# Designing a minibinder against a DNA ligase D phosphoesterase domain

The target is a DNA ligase D 3'-phosphoesterase domain-containing protein from a Candidatus Aenigmatarchaeota archaeon: MPEKKKIFVVHDHRSKQHHFDFRLQWKGSLKSWAIPKKIDPKNLTSRKLAIPTENHPLSYASFQGTIQEGYGKGTVKIWDSGEWEPISLKENKWVFTLKGKRLKGTFVLVRFPAGWLFFKKKS

The starting minibinder, 89 residues long, is: MSRVRKYFKENSEEILRIAKEKGPEEGARFAAENVPSGYKAKVKKLGDYWVVAVQDKDGEIADVLLIGKNKTFLLDKEDYIDVAEYVLQ

Computed backbone of the complex, before any changes:
């Protein structure tokens, strides 16, 4: 049977610590990384710090709105969404495709000692 | 090799000795306090590491050092820019 399609979402989280949240549907939840720097669709090959954060329920993929209290207080908007497909998933390196409105092509999440780096592979 | 990178490499043993004895934060603060003249440095925790981000007098990112309990790491420039900006914000 063909493998079911998996979603990704990128949330633009405008709080005191403005950041993007990159989320991949994986094994029933949203595996997530915080990307503190704005993702620029015109410069995707530069390597961006990605800090792993807690998984979220799948229903959070459609969330937009205001978080009223706590550390993440602020607004959350969907910046991009679509399907993703794994190419190679190793403990310290994930290579995959994104089929979003803004993020399209082959992307990498790779570990370094203090976290992860996120970038688009050069074609 | 840049002046900051040379400083980090030449002082790596002392930085690591301090990190092992007093923790990675103290190693990072020592490294930041002793950067060459004309540079500024800030430190910030990231995961199990403390990160030293160094700027020149024009505010441009000059280098980054990662300091753990038992090891230090240097990153290539393409890898360290966003890490440095995280520290400097």
């Amino acid at each position: 049977m063909p493998e079911k399609k998996k979603i990704f979402v990128v949330h633009d989280h405008r709080s005191k610590q403005h950041h993007f949240d990159f989320r991949l549907q994986w094994k029933g939840s949203l595996k997530s990384w915080a990307i503190p720097k704005k993702i620029d669709p015109k410069n995707l090959t530069s390597r961006k710090l990605a800090i792993p954060t807690e998984n979220h329920p799948l229903s959070y993929a459609s969330f937009q709105g205001t978080i009223q209290e706590g550390y993440g207080k602020g607004t959350v908007k969907i910046w991009d969404s679509g399907e993703w497909e794994p190419i190679s998933l190793k403990e310290n390196k994930w290579v995959f495709t994104l089929k979003g409105k803004r993020l399209k092509g082959t992307f990498v999440l790779v570990r370094f000692p203090a976290g992860w780096l996120f970038f688009k592979k050069k074609s | 090799m840049s002046r900051v990178r040379k400083y980090f490499k030449e002082n790596s043993e002392e930085i690591l000795r301090i990190a092992k004895e007093k923790g990675p934060e103290e190693g990072a603060r020592f490294a930041a306090e002793n950067v060459p003249s004309g540079y500024k440095a800030k430190v910030k925790k990231l995961g199990d590491y403390w990160v030293v981000a160094v700027q020149d007098k024009d505010g441009e990112i000059a280098d980054v050092l990662l300091i753990g309990k038992n090891k230090t790491f240097l990153l290539d420039k393409e890898d360290y820019i966003d890490v440095a900006e995280y520290v400097l914000q």

The site combines hydrophobic strand residues (target Leu49, Ile51, Phe112 and Leu117), a loop bearing Pro113 and Ala114, and the basic Lys37, Arg47 and Lys48. The binder meets it with strands, loops and its acidic third helix. All structures and binding changes here are computed, not measured. Each design is built on and compared with the template, the best design so far.

## The third helix and third strand

D79T replaces binder Asp79, which forms a salt bridge with target Arg47 and touches Leu117. Predicted binding is worse than the template's. Thr79 keeps Leu117, while binder Asp76 takes up the salt bridge and Asp82 hydrogen-bonds to the target's Leu49 backbone. These substitutes apparently do not repay the lost charge pair.

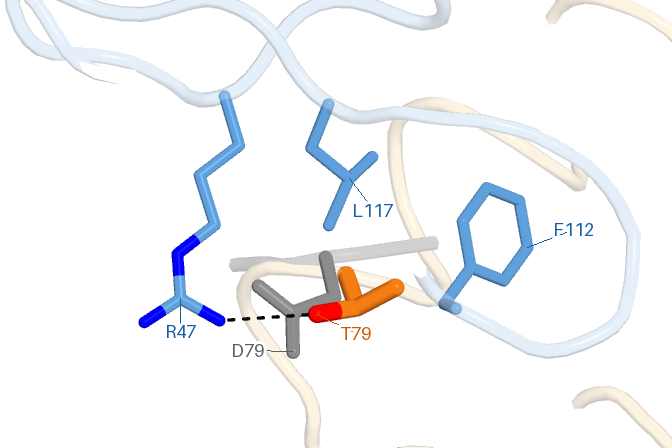
D79T beside target Arg47, Phe112 and Leu117, with the old side chain gray, the new one orange and target residues blue. Dashes in these pictures mark polar contacts in a single prediction; the text goes by what most predictions agree on, which may be fewer bonds.

E78Y/D82M/Y86F changes three helix residues: Glu78 pairs with target Arg47, Asp82 touches Lys37 and Lys48, and Tyr86 lies against Pro36, Leu49 and Ile51. Modelled binding is far worse, and the binder has no reliable placement. Removing two acids opposite a basic patch is a plausible cause, though no edit is isolated.

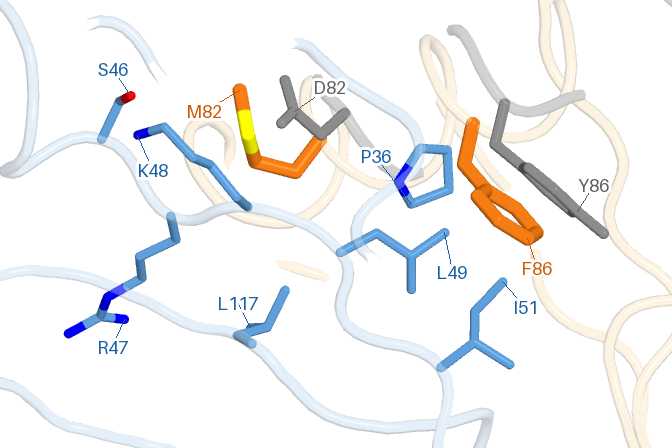
D82M and Y86F, laid onto the earlier pose, near target Arg47, Lys48, Leu49 and Ile51.

L66W/F73V/E85Y alters binder Leu66, which touches target Phe112 and Pro113; Phe73, also on Pro113; and Glu85, which pairs with Lys37. Predicted affinity drops sharply. The model cannot settle on an arrangement, so crowding, lost hydrophobic cover and lost charge all remain possible explanations.

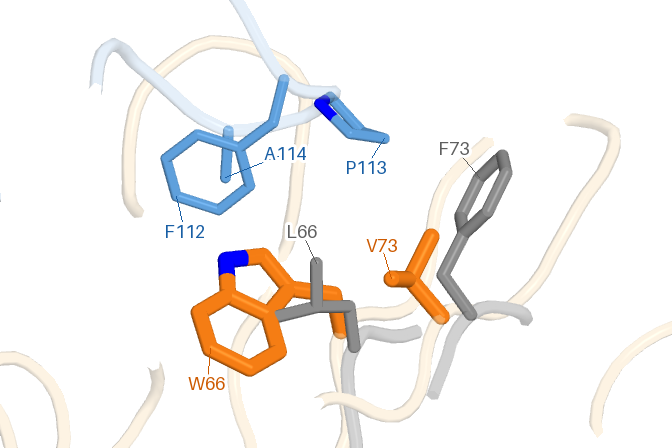
L66W and F73V near target Phe112, Pro113 and Ala114.

## Around the target's Pro113 loop

G47R adds a side chain at binder Gly47, a loop residue that only grazes target Ala114. The variant is predicted to bind more tightly and becomes the template. The arginine reaches target Ile51 and Pro52, and binder Asp82 gains a hydrogen bond to the Leu49 backbone. The long side chain probably covers surface that glycine leaves bare.

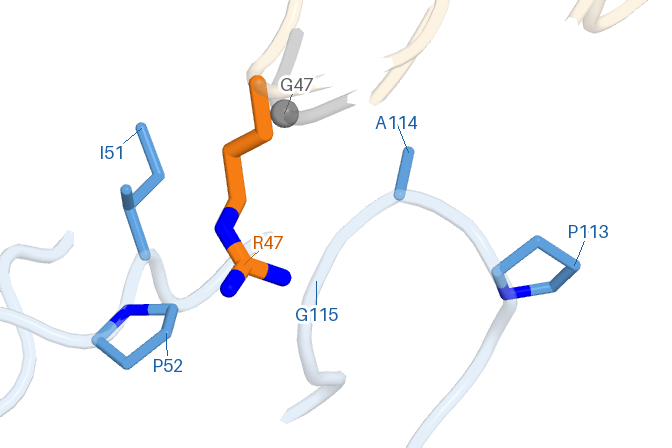
G47R with target Ile51, Pro52 and the Pro113 to Gly115 segment.

Y49Q replaces the binder's second-strand tyrosine, which rests on target Pro113 and Ala114. The modelled complex seems much more loosely bound. Gln49 hydrogen-bonds to the Pro113 backbone, but amid rearranged contacts binder Leu46 loses target Leu49 and Leu66 loses Phe112. A hydrogen bond appears a poor substitute for an aromatic ring against proline.

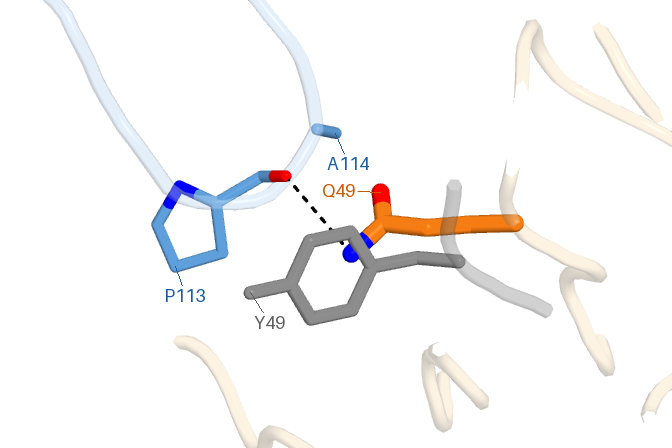
Y49Q beside target Pro113 and Ala114.

R47Y exchanges the binder arginine lying along target Ile51 and Pro52. Recognition is predicted to deteriorate badly, with no dependable binding mode. A rigid ring may be unable to follow the path of the flexible arginine.

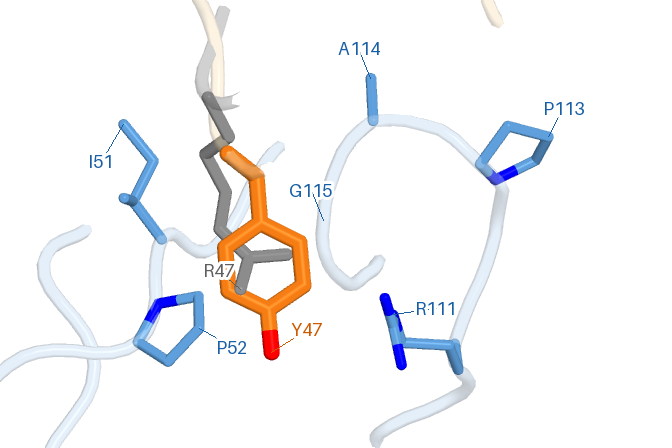
R47Y near target Ile51, Pro52, Pro113 and Ala114.

R47Y/F73L/E78D repeats that edit and also shortens binder Phe73, on target Pro113, and Glu78, paired with target Arg47. Predicted binding is far worse than the template's, and placement is again uncertain. R47Y does this alone, so little can be learned about its companions.

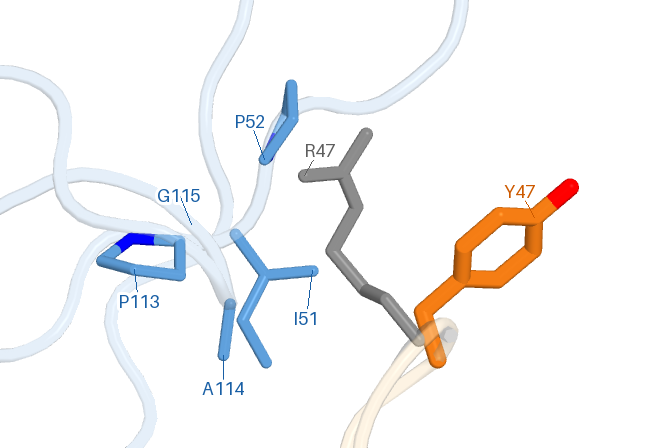
R47Y, laid onto the earlier pose, near target Ile51, Pro52 and Ala114.

## The face toward Phe112 and positions behind it

V83F enlarges a binder helix residue that touches target Phe112. Computed binding is much worse, and no convincing complex forms. The space beside Phe112 probably cannot hold another ring.

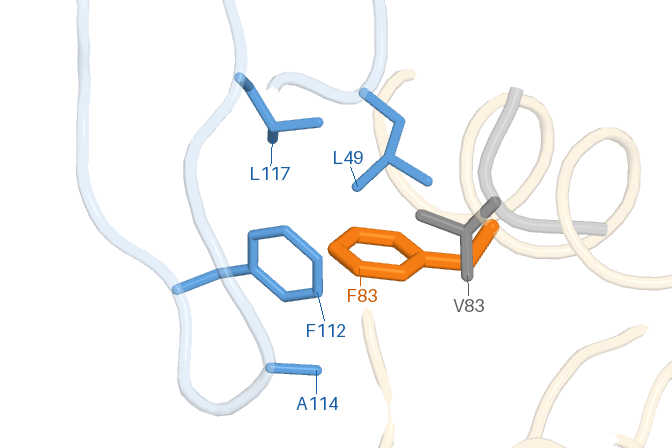
V83F, laid onto the earlier pose, among target Leu49, Phe112, Ala114 and Leu117.

L46V shortens the binder's first-strand leucine, which touches target Leu49, Ile51 and Ala114. Predicted affinity is essentially unchanged, and the template stays. The binder repositions, with Val46 trading Ile51 for Phe112. Binder Arg47 leaves Pro52 for Leu49 and a hydrogen bond to the Ala114 backbone, while Glu78 loses its salt bridge. Gains and losses seem to cancel.

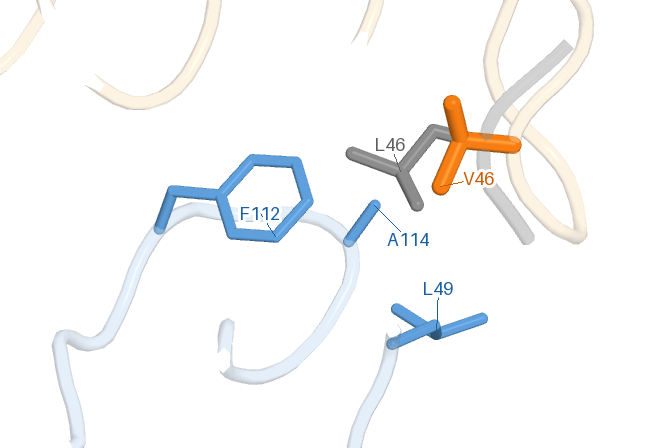
L46V with target Leu49, Phe112 and Ala114, the old binder laid onto the new pose.

L88F changes a residue near the end of the third helix that makes no lasting contact with the target. This variant is predicted to bind more tightly and becomes the template, carrying G47R with it. Phe88 also stays off the target, so contacts do not explain the gain.

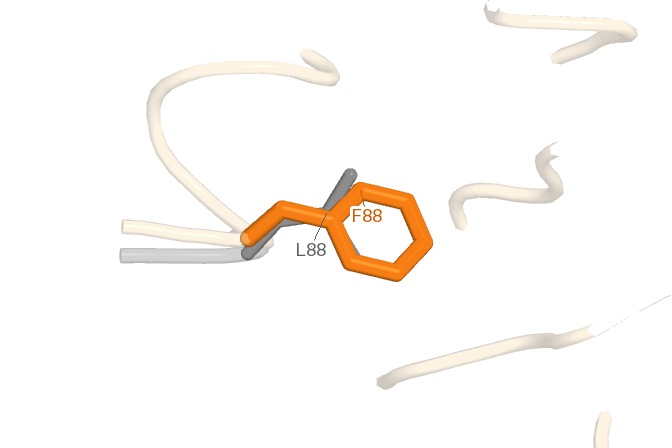
L88F, with no target residue close enough to draw.

V64A trims a third-strand binder residue that likewise has no persistent target contact. The modelled complex seems far looser. Ala64 makes none either, so any cause is probably indirect, perhaps weaker support within the binder's fold.

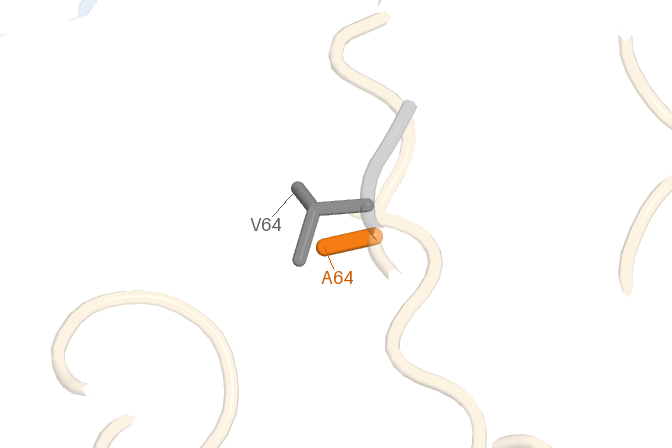
V64A, with no target residue near enough to show.

## Where the sheet and helix meet the target

R47F/Y49V/D82Y replaces binder Arg47, on target Ile51 and Pro52; Tyr49, on Pro113 and Ala114; and Asp82, which touches Lys37 and Lys48 and hydrogen-bonds to the Leu49 backbone. Recognition is expected to deteriorate greatly. The binder moves: Phe47 meets Pro52 and Gly115, Val49 keeps only Ala114, and Tyr82 lies against target Arg47 and Leu117. Lost cover on Pro113 and the missing acid may both contribute.

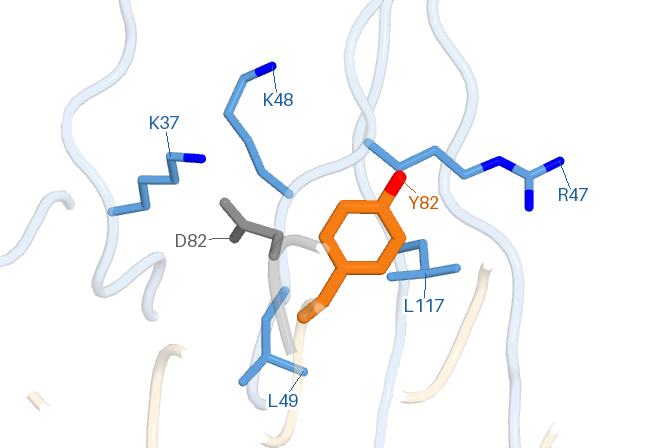
D82Y with target Lys37, Arg47, Lys48, Leu49 and Leu117.

L66V shortens the binder leucine that touches target Phe112 and Pro113. Predicted binding falls far below the template's. Val66 holds neither contact, and binder Leu46 and Arg47 lose Ile51 and Pro52, respectively. In this arrangement, valine seems too short to reach the target.

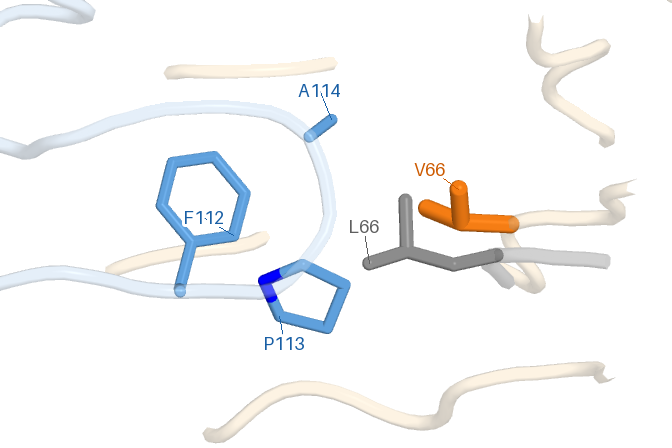
L66V near target Phe112, Pro113 and Ala114.

D79T, now on the G47R/L88F template, again removes the aspartate that pairs with target Arg47 and touches Leu117. Modelled binding is much worse. Thr79 touches Phe112 and Leu117, which apparently cannot replace the salt bridge in this setting.

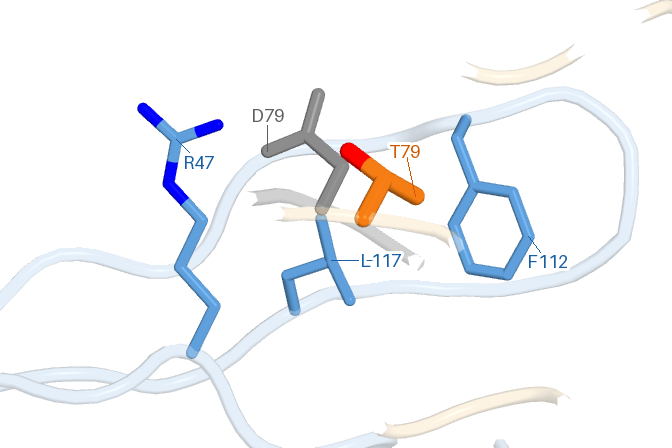
D79T beside target Arg47, Phe112 and Leu117.

R29K/F73Y/D79T combines that edit with changes to binder Arg29, a second-helix residue without stable target contact, and Phe73, on target Pro113. Predicted affinity decreases steeply. Lys29 stays off the target, Tyr73 keeps Pro113, and Thr79 behaves as it does alone. D79T could account for the whole loss.

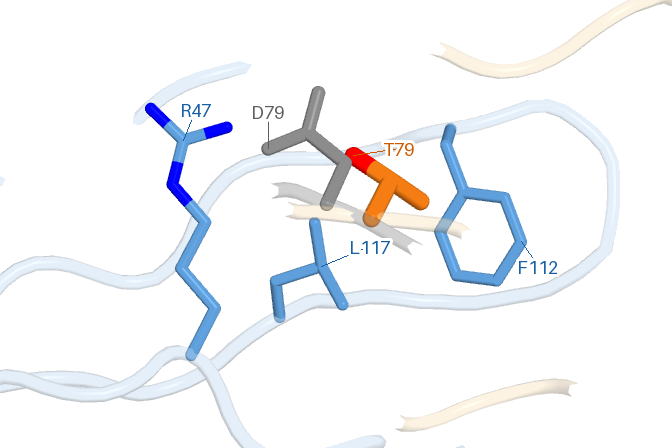
D79T in the triple variant, with target Arg47, Phe112 and Leu117.

D82E lengthens the binder acid that sits by target Lys37 and Lys48 and bonds to the Leu49 backbone. The variant is predicted to bind far more weakly, and its position is unresolved. Since the charge is retained, side-chain length probably matters here.

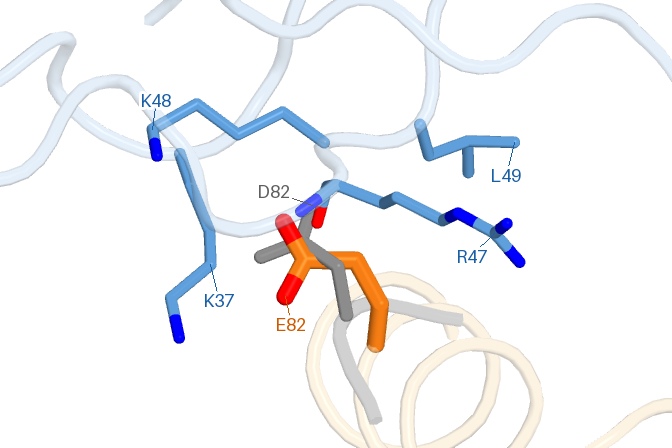
D82E near target Lys37, Arg47, Lys48 and Leu49.

L46V, this time with Phe88 present, shortens the leucine on target Leu49, Ile51 and Ala114. The modelled complex seems more loosely bound. The binder shifts, and Val46 retains only Ala114. Binder Glu78 now pairs with target Lys93 and Asp82 with target Arg47, but these salt bridges apparently fail to offset lost hydrophobic contact.

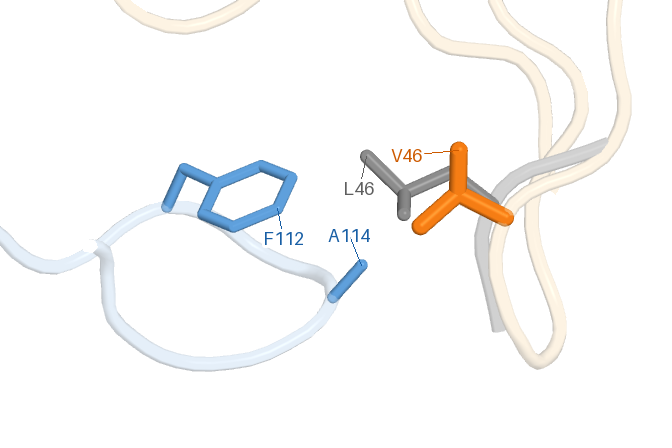
L46V with target Phe112 and Ala114, the old binder laid onto the new pose.

L46V/L66V/D79T joins three familiar edits, at the leucine on target Leu49, Ile51 and Ala114, the leucine on Phe112 and Pro113, and the aspartate on Arg47 and Leu117. Recognition is predicted to improve, and this becomes the template. The binder reseats itself, with Val46 on Leu49 and Ala114, Val66 on Pro113, and Thr79 just brushing Val110, Arg111 and Phe112. Binder Arg47 leaves Pro52, gaining Leu49 and a hydrogen bond to the Ala114 backbone. Each edit alone weakens predicted binding on the same template, so the three smaller side chains probably suit the new seating only in combination.

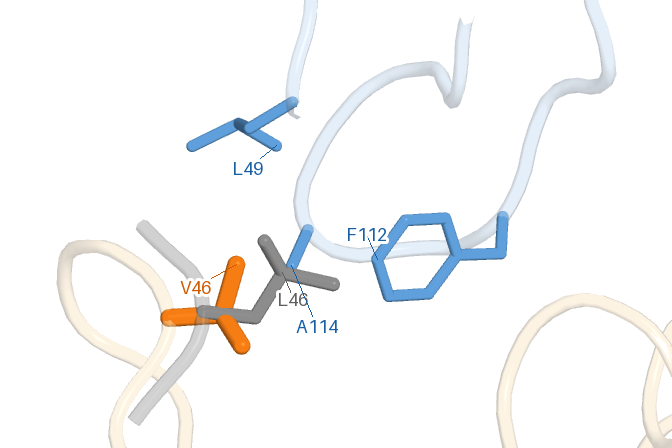
L46V with target Leu49, Phe112 and Ala114, the old binder overlaid on the new pose.

## The interface as a whole

The best design carries L46V/G47R/L66V/D79T/L88F. It is predicted to bind far better than the start, with a confidently modelled interface.

Its sequence is: MSRVRKYFKENSEEILRIAKEKGPEEGARFAAENVPSGYKAKVKKVRDYWVVAVQDKDGEIADVLVIGKNKTFLLDKETYIDVAEYVFQ

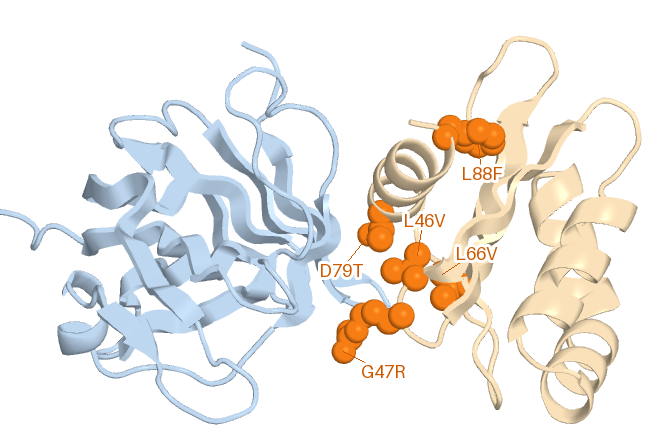
The final complex, with the target pale blue, the binder pale orange and side chains that differ from the start as orange spheres.

The predictions favor hydrophobic cover over the target's Pro113 loop, supplied by binder Tyr49, Val66, Phe73 and Leu75. Val46 meets target Leu49 and Ala114, and a compact Val83 suits Phe112. Binder position 47 favors a long, flexible arginine that lies along Leu49 and Ile51 and bonds to the Ala114 backbone.

On the helix, they favor acids facing the target's bases: Glu78 with Lys93, and the short Asp82 with Arg47. Binder Glu85, Tyr86 and Gln89 also gather around target Arg47. Away from the interface, Val64 and Phe88 are preferred for reasons the contacts do not reveal.

The predictions argue against rings at binder positions 47 and 83, giving up Tyr49, and lengthening Asp82. Val46, Val66 and Thr79 are favored as a set, and none improves predicted binding alone.